# Fitting an antibody Fv to a DUF6673 protein

The target is a DUF6673 domain-containing protein from Ruminococcus. The site is mostly helical, with a few loop residues, and mixes acidic and basic side chains with some nonpolar ones.

Target sequence: MSQKKWQINGKEFELDLTDADAVERYENAFEDMTDAEKLIPKDGKASERIRACCSLFEKLFDTIFGEGTSEQIFEGVPTSISAYEEIYLSFLDFAQAQFEADAKQRSARLAKYTPNRKQRRAKKK

Starting Fv: VH: QVQLVQSGAEVKKPGASVKVSCKAFGYTHKYDLLHWVRQAPGQGLEWVGWIYPRYGYTRYAQKFQGRVTMTRDTSISTAYMELSRLRSDDTAVYYCARFDHRRRGPMPFYWGQGTMVTVSS VL: DIQMTQSPSSVSASVGDRVTIACQASQSIEYYLNWYQQRPGKAPQLLIYKAYRLQSGVPSRFSGSGSGTDFTLTINSLQPEDFATYYCQQMDDDSFTFGGGTKLEIK

Predicted starting complex, target first:
Amino acid sequence: MSQKKWQINGKEFELDLTDADAVERYENAFEDMTDAEKLIPKDGKASERIRACCSLFEKLFDTIFGEGTSEQIFEGVPTSISAYEEIYLSFLDFAQAQFEADAKQRSARLAKYTPNRKQRRAKKK
Amino acid sequence: QVQLVQSGAEVKKPGASVKVSCKAFGYTHKYDLLHWVRQAPGQGLEWVGWIYPRYGYTRYAQKFQGRVTMTRDTSISTAYMELSRLRSDDTAVYYCARFDHRRRGPMPFYWGQGTMVTVSS
Amino acid sequence: DIQMTQSPSSVSASVGDRVTIACQASQSIEYYLNWYQQRPGKAPQLLIYKAYRLQSGVPSRFSGSGSGTDFTLTINSLQPEDFATYYCQQMDDDSFTFGGGTKLEIK
Repeated sequence: MSQKKWQINGKEFELDLTDADAVERYENAFEDMTDAEKLIPKDGKASERIRACCSLFEKLFDTIFGEGTSEQIFEGVPTSISAYEEIYLSFLDFAQAQFEADAKQRSARLAKYTPNRKQRRAKKK
Repeated sequence: QVQLVQSGAEVKKPGASVKVSCKAFGYTHKYDLLHWVRQAPGQGLEWVGWIYPRYGYTRYAQKFQGRVTMTRDTSISTAYMELSRLRSDDTAVYYCARFDHRRRGPMPFYWGQGTMVTVSS
Repeated sequence: DIQMTQSPSSVSASVGDRVTIACQASQSIEYYLNWYQQRPGKAPQLLIYKAYRLQSGVPSRFSGSGSGTDFTLTINSLQPEDFATYYCQQMDDDSFTFGGGTKLEIK
């Protein structure tokens, strides 16, 4: 079984990416973040751009895990692009690892029902 | 659940400025933009701009660049739109509205009651 | 800013008719288009978002279609309460511009 709990800053957040409702929240959150990038100020104060960028991550996690969750995730974290990006990358690693582990486990379960399977070609575009 | 209440009607002379307020009552989603939209008598809807209340940054329609300023005071849940160098063709009802443009679920959608601004000599 | 062109500017129809209203964007806005209904003296009400999704409480006789630059609002079996003005609004970039409106009048 893949790890369903993301651990960050001494806290734990559950997300099961084999669950259709959870995947929908995940997909919607990334779509919203891509769209919100269009709203980041292109000119003006750098501090405003930093806050706008950090707000994208806050909205992302509230969409995935529920309202108020970003306040817990970023508790005690300075409003810094690099600090927020590190947390975001930790989440991306968790999600990727879950997708890979679940795909591998599913493939292994199905393989016992395919007694005469041919070797898959190692590479095919 | 959310109500947007705007300031009262204004009568102004050409060249003056007007500042319209929009106060939110009830829970508002902290990532939603606040839009300003106007409608001249017998005319269509015209987007003026938006403010992101969480951090105060704005975007204005090209037509209003240099004449409009949008601000907010988060301590009293109130947003403001100021339009300067008024002309008679600025006569319109001015609305504030809250909505998110890219949600998959039911879109939260709230409009204020409108503020009539009349510009006459 | 993205320009939105709406046609026709007005249409006369009878209760029970099917009406189609068109909206064209000056560049692709994918599916990021809203439709609004406005009754005289009232603020606009959202009918459809993301081109084809009905807002909560909107009757199923309303439907939206299209993508890219060309969009259509269809009202099947018109009811007396449907005589209003209809607006499209693009939601793709940060400028949120409206179409010029279509007034639907009783014949």

Every structure and outcome here reflects how a structure prediction model sees the interface, and none comes from an experiment. Numbering runs sequentially along each chain and follows no antibody scheme. Binder residues carry VH or VL, and residues without that prefix belong to the target. Each round starts from the best design so far, called the reference, and is compared with it.

## CDR-H1 and CDR-H3 at the acidic patches

Round 1. VH Tyr27 rests against the target's Glu67 and hydrogen-bonds to it, while VL Lys50 has no consistent partner. What happens with VH Y27F and VL K50S together?

Result: The pair comes out behind in the prediction, and the starting design remains the reference. The variant cannot be placed reliably, so its contacts are unknown. Losing the hydroxyl that reaches Glu67 is a plausible cost, but the VL substitution may contribute.

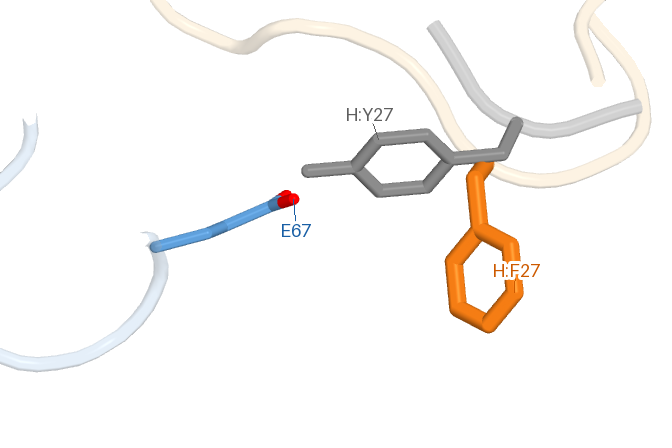
VH Y27F is shown beside Glu67, with the old side chain gray, the new one orange and the target blue. Only one of the repeated predictions is pictured each time, with dashes for its possible hydrogen bonds; only those that persist from model to model count as bonds in the text.

Round 2. VH Arg102 lies against Asp35 and forms a salt bridge with it, but also sits near the positive Lys38. How does reversing its charge with VH R102D play out?

Result: The aspartate comes out behind, with no dependable pose. A carboxylate might suit Lys38, but the nearby Asp32 and Asp35 probably repel it.

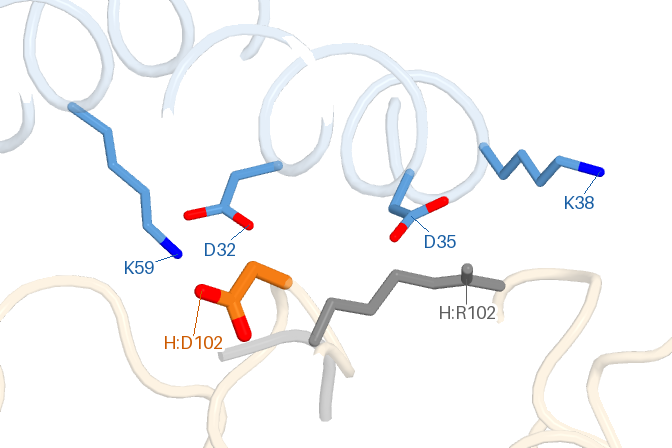
VH R102D appears among Asp32, Asp35, Lys38 and Lys59.

Round 3. What if the same arginine, between Asp35 and Lys38, becomes small and neutral through VH R102S?

Result: The prediction puts the two designs about level, so the reference stays. VH Ser102 fits against Asp32 and Asp35 and hydrogen-bonds to Lys59, while VH Arg104 gains a salt bridge to Asp32. These contacts may offset the lost bridge to Asp35.

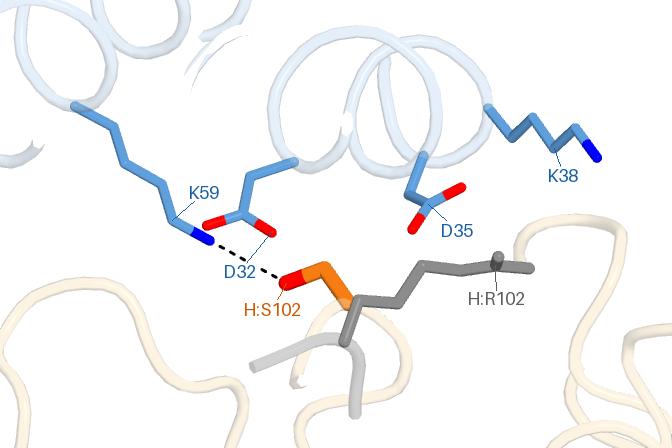
VH R102S is drawn with Asp32, Asp35, Lys38 and Lys59.

## The aromatic residues of CDR-H1 and CDR-H2

Round 4. VH Tyr31 lies across Glu58, Lys59 and Asp62 and hydrogen-bonds to Asp62 and Ser70. VL Asp94 only grazes Lys38 and Leu39. What follows from VH Y31F with VL D94E?

Result: This variant comes out behind, and its placement is uncertain. Phenylalanine keeps the ring but has no hydroxyl for hydrogen bonding, a likely cost, although the longer VL side chain cannot be ruled out.

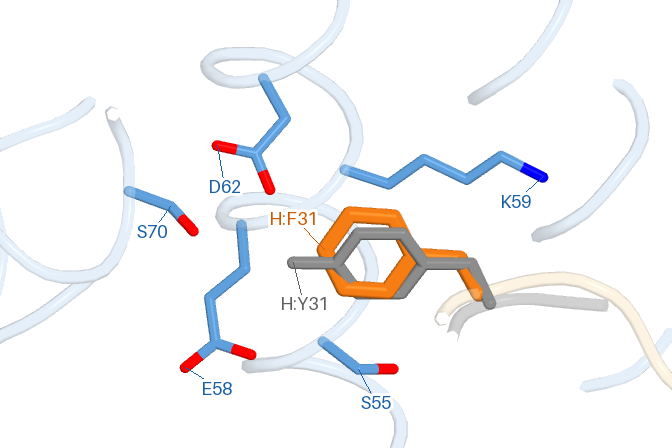
VH Y31F is shown with Glu58, Lys59, Asp62 and Ser70.

Round 5. VH Y31A removes the ring beside Asp62, and VH Y55G removes another that leans on Arg51 and Ser55. How does the design fare?

Result: It falls behind in the prediction, and no clear pose emerges. Both substitutions give up packing surface, and glycine may also loosen its loop, but their shares cannot be separated.

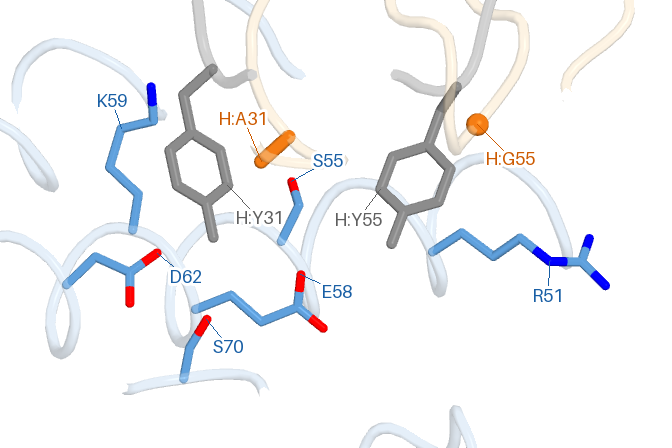
VH Y31A and VH Y55G appear with Arg51, Ser55, Glu58, Lys59, Asp62 and Ser70.

Round 6. VH Y31E puts an acid where tyrosine meets Glu58, Lys59 and Asp62, and VH W50M replaces a tryptophan resting on Leu39. Where does this combination land?

Result: It lands behind the reference, without a trustworthy pose. Repulsion from Glu58 and Asp62 may outweigh any attraction to Lys59, and methionine offers Leu39 a narrower, more flexible surface.

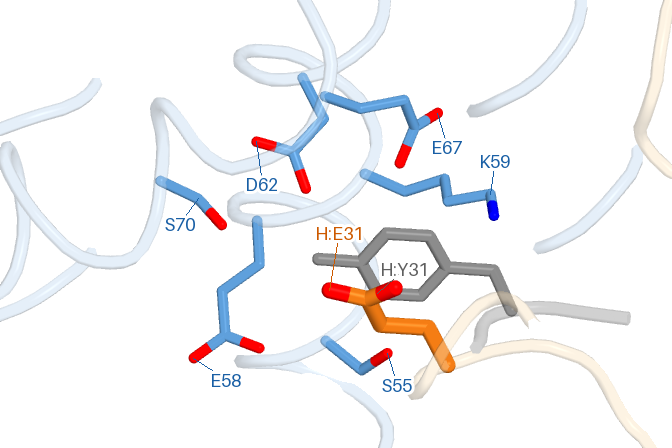
VH Y31E is drawn near Glu58, Lys59, Asp62 and Ser70.

Round 7. VH Y55R changes the tyrosine against Arg51 and Ser55, while VH R102T changes the arginine paired with Asp35. What is their joint effect?

Result: The variant comes out behind, its position on the target unresolved. Since a small neutral residue is tolerated at VH 102 in round 3, suspicion falls on the positive charge near Arg51, though branched threonine need not behave like serine.

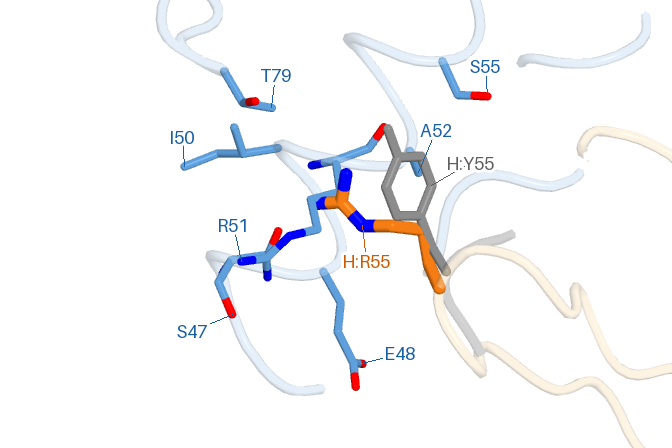
VH Y55R, laid onto the reference pose, is shown near Glu48, Arg51, Ala52 and Ser55.

Round 8. VH Lys30 forms salt bridges with Asp62 and Glu71. What if VH K30R accompanies VH Y55E, which swaps the ring beside Arg51 for an acid?

Result: The prediction places this pair behind and yields no reliable pose, so the starting design is still the reference. A complementary charge may not replace the ring's packing, or arginine may fit the acidic pair less well than lysine.

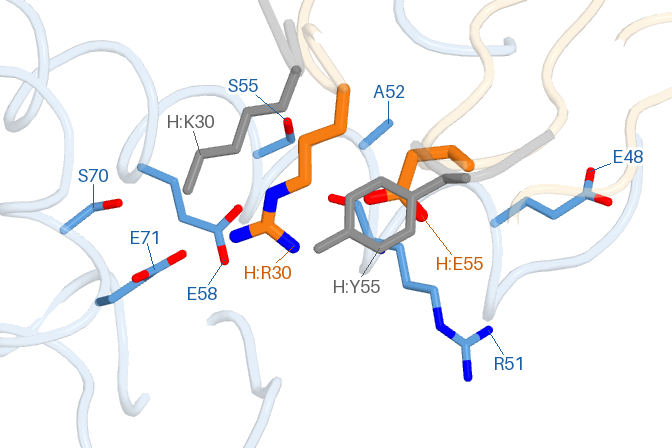
VH K30R and VH Y55E, laid onto the reference pose, appear with Arg51, Ser55, Glu58 and Glu71.

## CDR-H3, CDR-L3 and their neighbours

Round 9. VH Arg103 has no regular target contact, VL Asp92 forms a salt bridge with Lys38, and VL Asp94 brushes Lys38 and Leu39. What comes of removing these charges with VH R103G, VL D92N and VL D94A?

Result: The trio comes out ahead in the prediction and becomes the reference. The backbone of VH Gly103 hydrogen-bonds to Asp32, while VL Asn92 and VL Ala94 make only glancing contact. Elsewhere, VL Arg53 gains a salt bridge to Glu31, VH Tyr57 trades Pro41 and Ala52 for Arg51, and VH Tyr55 leaves Ser55. Glycine's flexibility may let the interface resettle, but no single substitution can take the credit.

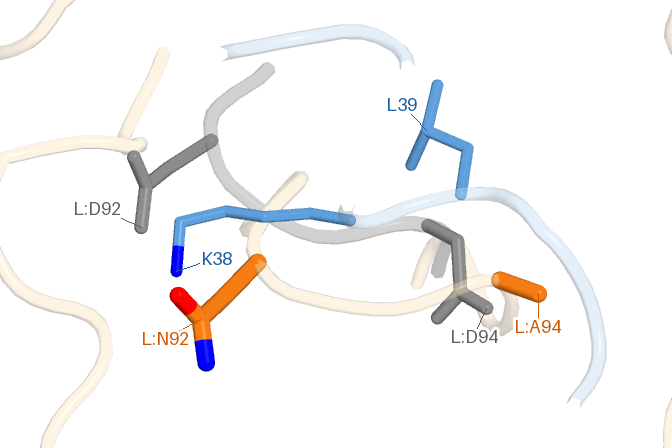
VL D94A and VL D92N are shown beside Lys38 and Leu39.

Round 10. VH Arg59 is just within reach of Pro41 and Asp43, as VL Asn92 is of Lys38. What do the larger rings of VH R59W and VL N92Y do here?

Result: They come out far behind, with no convincing placement. The rings may crowd this part of the interface, and tryptophan also removes a positive charge near Asp43.

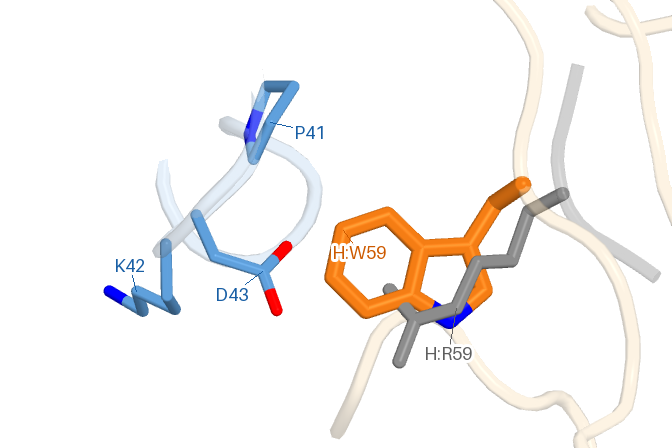
VH R59W is drawn with Pro41, Lys42 and Asp43.

Round 11. In the current reference, VH Arg102 sits near the positive Lys59 and has no bridge to Asp35. How does VH R102S fare in this setting?

Result: Serine comes out ahead and is carried forward. It only skims Asp32, but VH Arg104 gains a hydrogen bond to the backbone of Asn28, and VL Ala94 settles against Pro41. The likely benefit is relief of repulsion, now with no salt bridge to sacrifice as in round 3. A substitution's value can depend on the design around it.

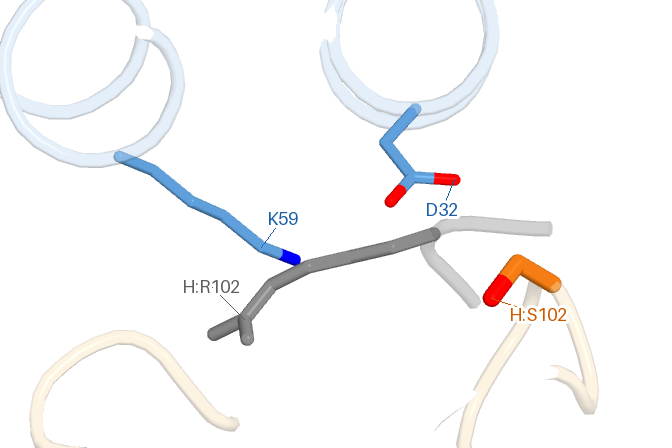
VH R102S appears with Asp32 and Lys59.

Round 12. VH Trp50 now rests on Pro41, and VL Asn92 still grazes Lys38. What is the effect of VH W50V with VL N92Q?

Result: This design drops far behind in the prediction and has no well-defined pose. Proline often packs well against an aromatic face, which valine cannot supply. That seems the likelier cause, though the glutamine is not tested alone.

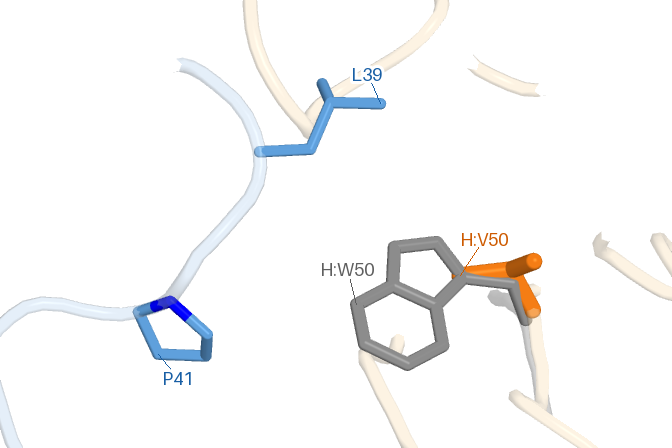
VH W50V is shown beside Leu39 and Pro41.

Round 13. VH Arg104 lies against Asn28, hydrogen-bonds to its backbone and forms salt bridges with Glu31 and Asp32. VL Tyr32 hydrogen-bonds to Asp35 and rests against it and Lys38. What happens with VH R104K and VL Y32A?

Result: The pair comes out far behind, and neither new residue keeps a stable target contact. VH Trp50 and VL Ala94 lose Pro41, although VL Asn92 gains a hydrogen bond to Lys38. Lysine keeps the charge but lacks arginine's broad hydrogen-bonding group, and alanine lacks both ring and hydroxyl, so either could unsettle the interface.

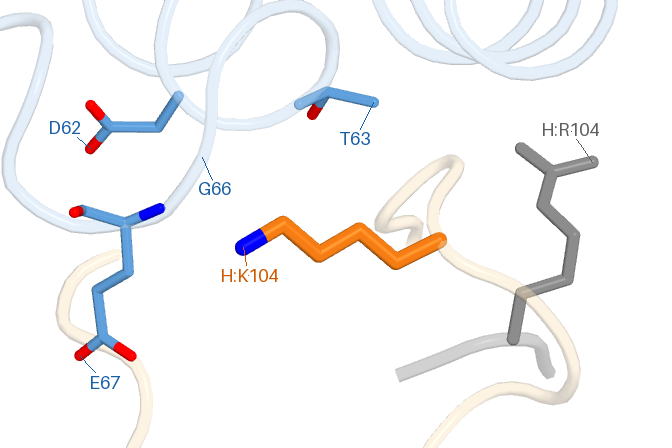
VH R104K is drawn near Asp62, Thr63, Gly66 and Glu67, with the reference binder laid onto the variant's pose.

## Across the VH loops

Round 14. VH Tyr57 lies against Glu48 and Arg51, and VH His101 against Leu39. How do the more hydrophobic VH Y57I and VH H101F compare?

Result: Together they come out ahead, and both enter the reference. VH Ile57 keeps the contact with Glu48, the backbone of VH Phe101 hydrogen-bonds to Lys59, and VH Arg104 loses its hydrogen bond to the Asn28 backbone. CDR-H3 may sit more favorably, but the contacts do not clearly explain the gain.

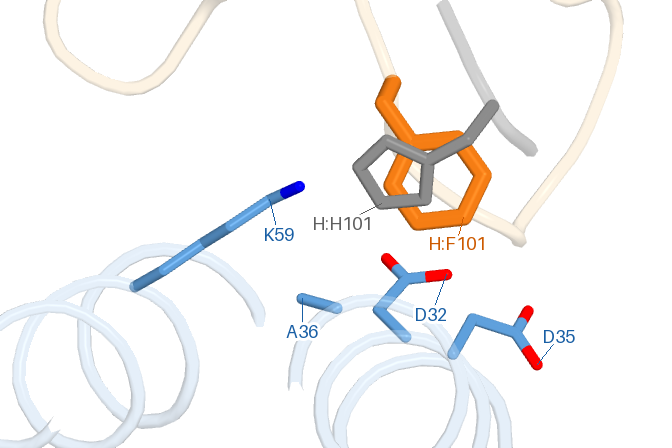
VH H101F appears with Asp32, Asp35, Ala36 and Lys59, with the earlier binder laid onto the variant's pose.

Round 15. VH Tyr55 leans on Arg51, with Glu58 nearby. What does VH Y55R do on its own?

Result: Arginine comes out behind in the prediction. It forms a salt bridge with Glu58 but brings its charge close to Arg51. VH Ile57 also picks up Ala52, and VL Ala94 picks up Leu39. Repulsion and the missing ring probably outweigh these additions, which fits the earlier variants lacking this tyrosine.

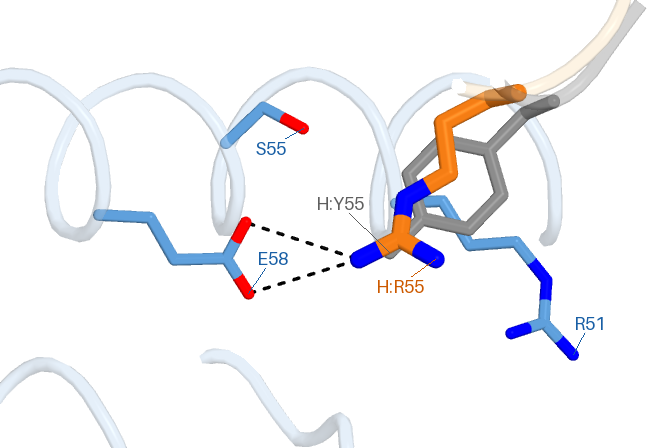
VH Y55R is shown with Arg51, Ser55 and Glu58.

Round 16. VH His29 and VH Gly105 have no lasting target contact, and VH Leu33 only brushes Leu39. Where do VH H29S, VH L33Y and VH G105D leave the design?

Result: It comes out about even, and the reference is kept. VH Tyr33 packs against Leu39, while the other new residues find no steady partner. VH Tyr55 gains a hydrogen bond to Glu58, VL Asn92 gains one to Lys38, and the backbones of VL Ala94 and Lys38 form another. Why the added contacts bring no advantage is unclear.

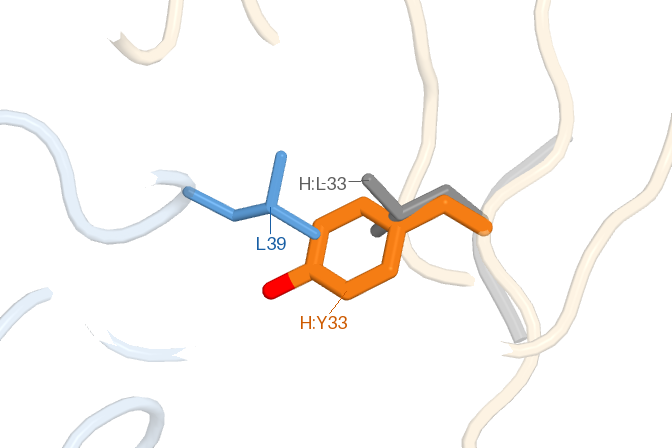
VH L33Y is drawn beside Leu39.

## The whole interface

The best design is the one from round 14, which comes out far ahead of the start in the prediction and has a confidently modelled interface. It carries Y57I, H101F, R102S and R103G in VH, and D92N and D94A in VL.

Final Fv: VH: QVQLVQSGAEVKKPGASVKVSCKAFGYTHKYDLLHWVRQAPGQGLEWVGWIYPRYGITRYAQKFQGRVTMTRDTSISTAYMELSRLRSDDTAVYYCARFDFSGRGPMPFYWGQGTMVTVSS VL: DIQMTQSPSSVSASVGDRVTIACQASQSIEYYLNWYQQRPGKAPQLLIYKAYRLQSGVPSRFSGSGSGTDFTLTINSLQPEDFATYYCQQMNDASFTFGGGTKLEIK

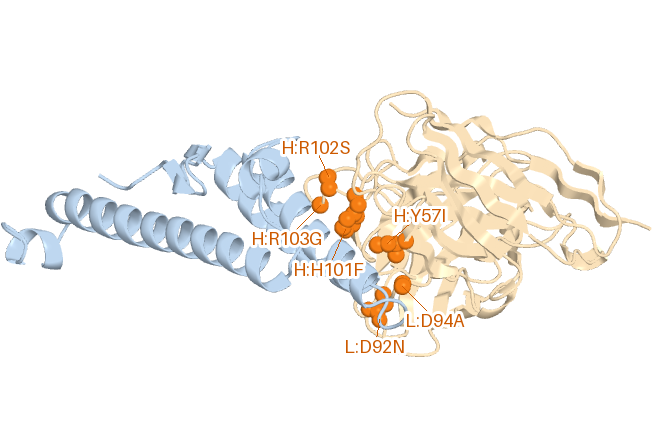
The final complex shows the target in pale blue, the binder in pale orange and the side chains that differ from the start as orange spheres.

What, then, does this target want? Around Asp62, Glu67 and Glu71, the predictions favor tyrosines at VH 27 and 31, which both pack and hydrogen-bond, with lysine at VH 30 for salt bridges. They also favor aromatic faces, with VH Trp50 on Pro41 and VH Tyr55 on Arg51, along with VH Arg104 against Asn28 and VL Tyr32 at Asp35 and Lys38. Most of these preferences rest on paired substitutions and remain inferences.

The modelled interface also pairs VH Arg54 with Glu58, VH Arg59 with Asp43, VL Lys50 with Glu31 and Asp35, VL Arg53 with Glu31, and VL Glu30 with Lys38. VH Tyr52 hydrogen-bonds to Ser55, VH Ile57 meets Glu48, and VL Phe96 covers Leu39. In CDR-H3, the favored design has a small neutral residue at VH 102, between backbone hydrogen bonds from VH Phe101 to Lys59 and from VH Gly103 to Asp32.

The predictions argue against aspartate at VH 102, arginine close to Arg51 or Lys59, bulky rings at VH 59 and VL 92 together, and trimming the aromatic residues at VH 31, 50 and 55 or VL 32. On this mixed surface, they favor a charge that suits its whole neighbourhood over one that merely finds a partner.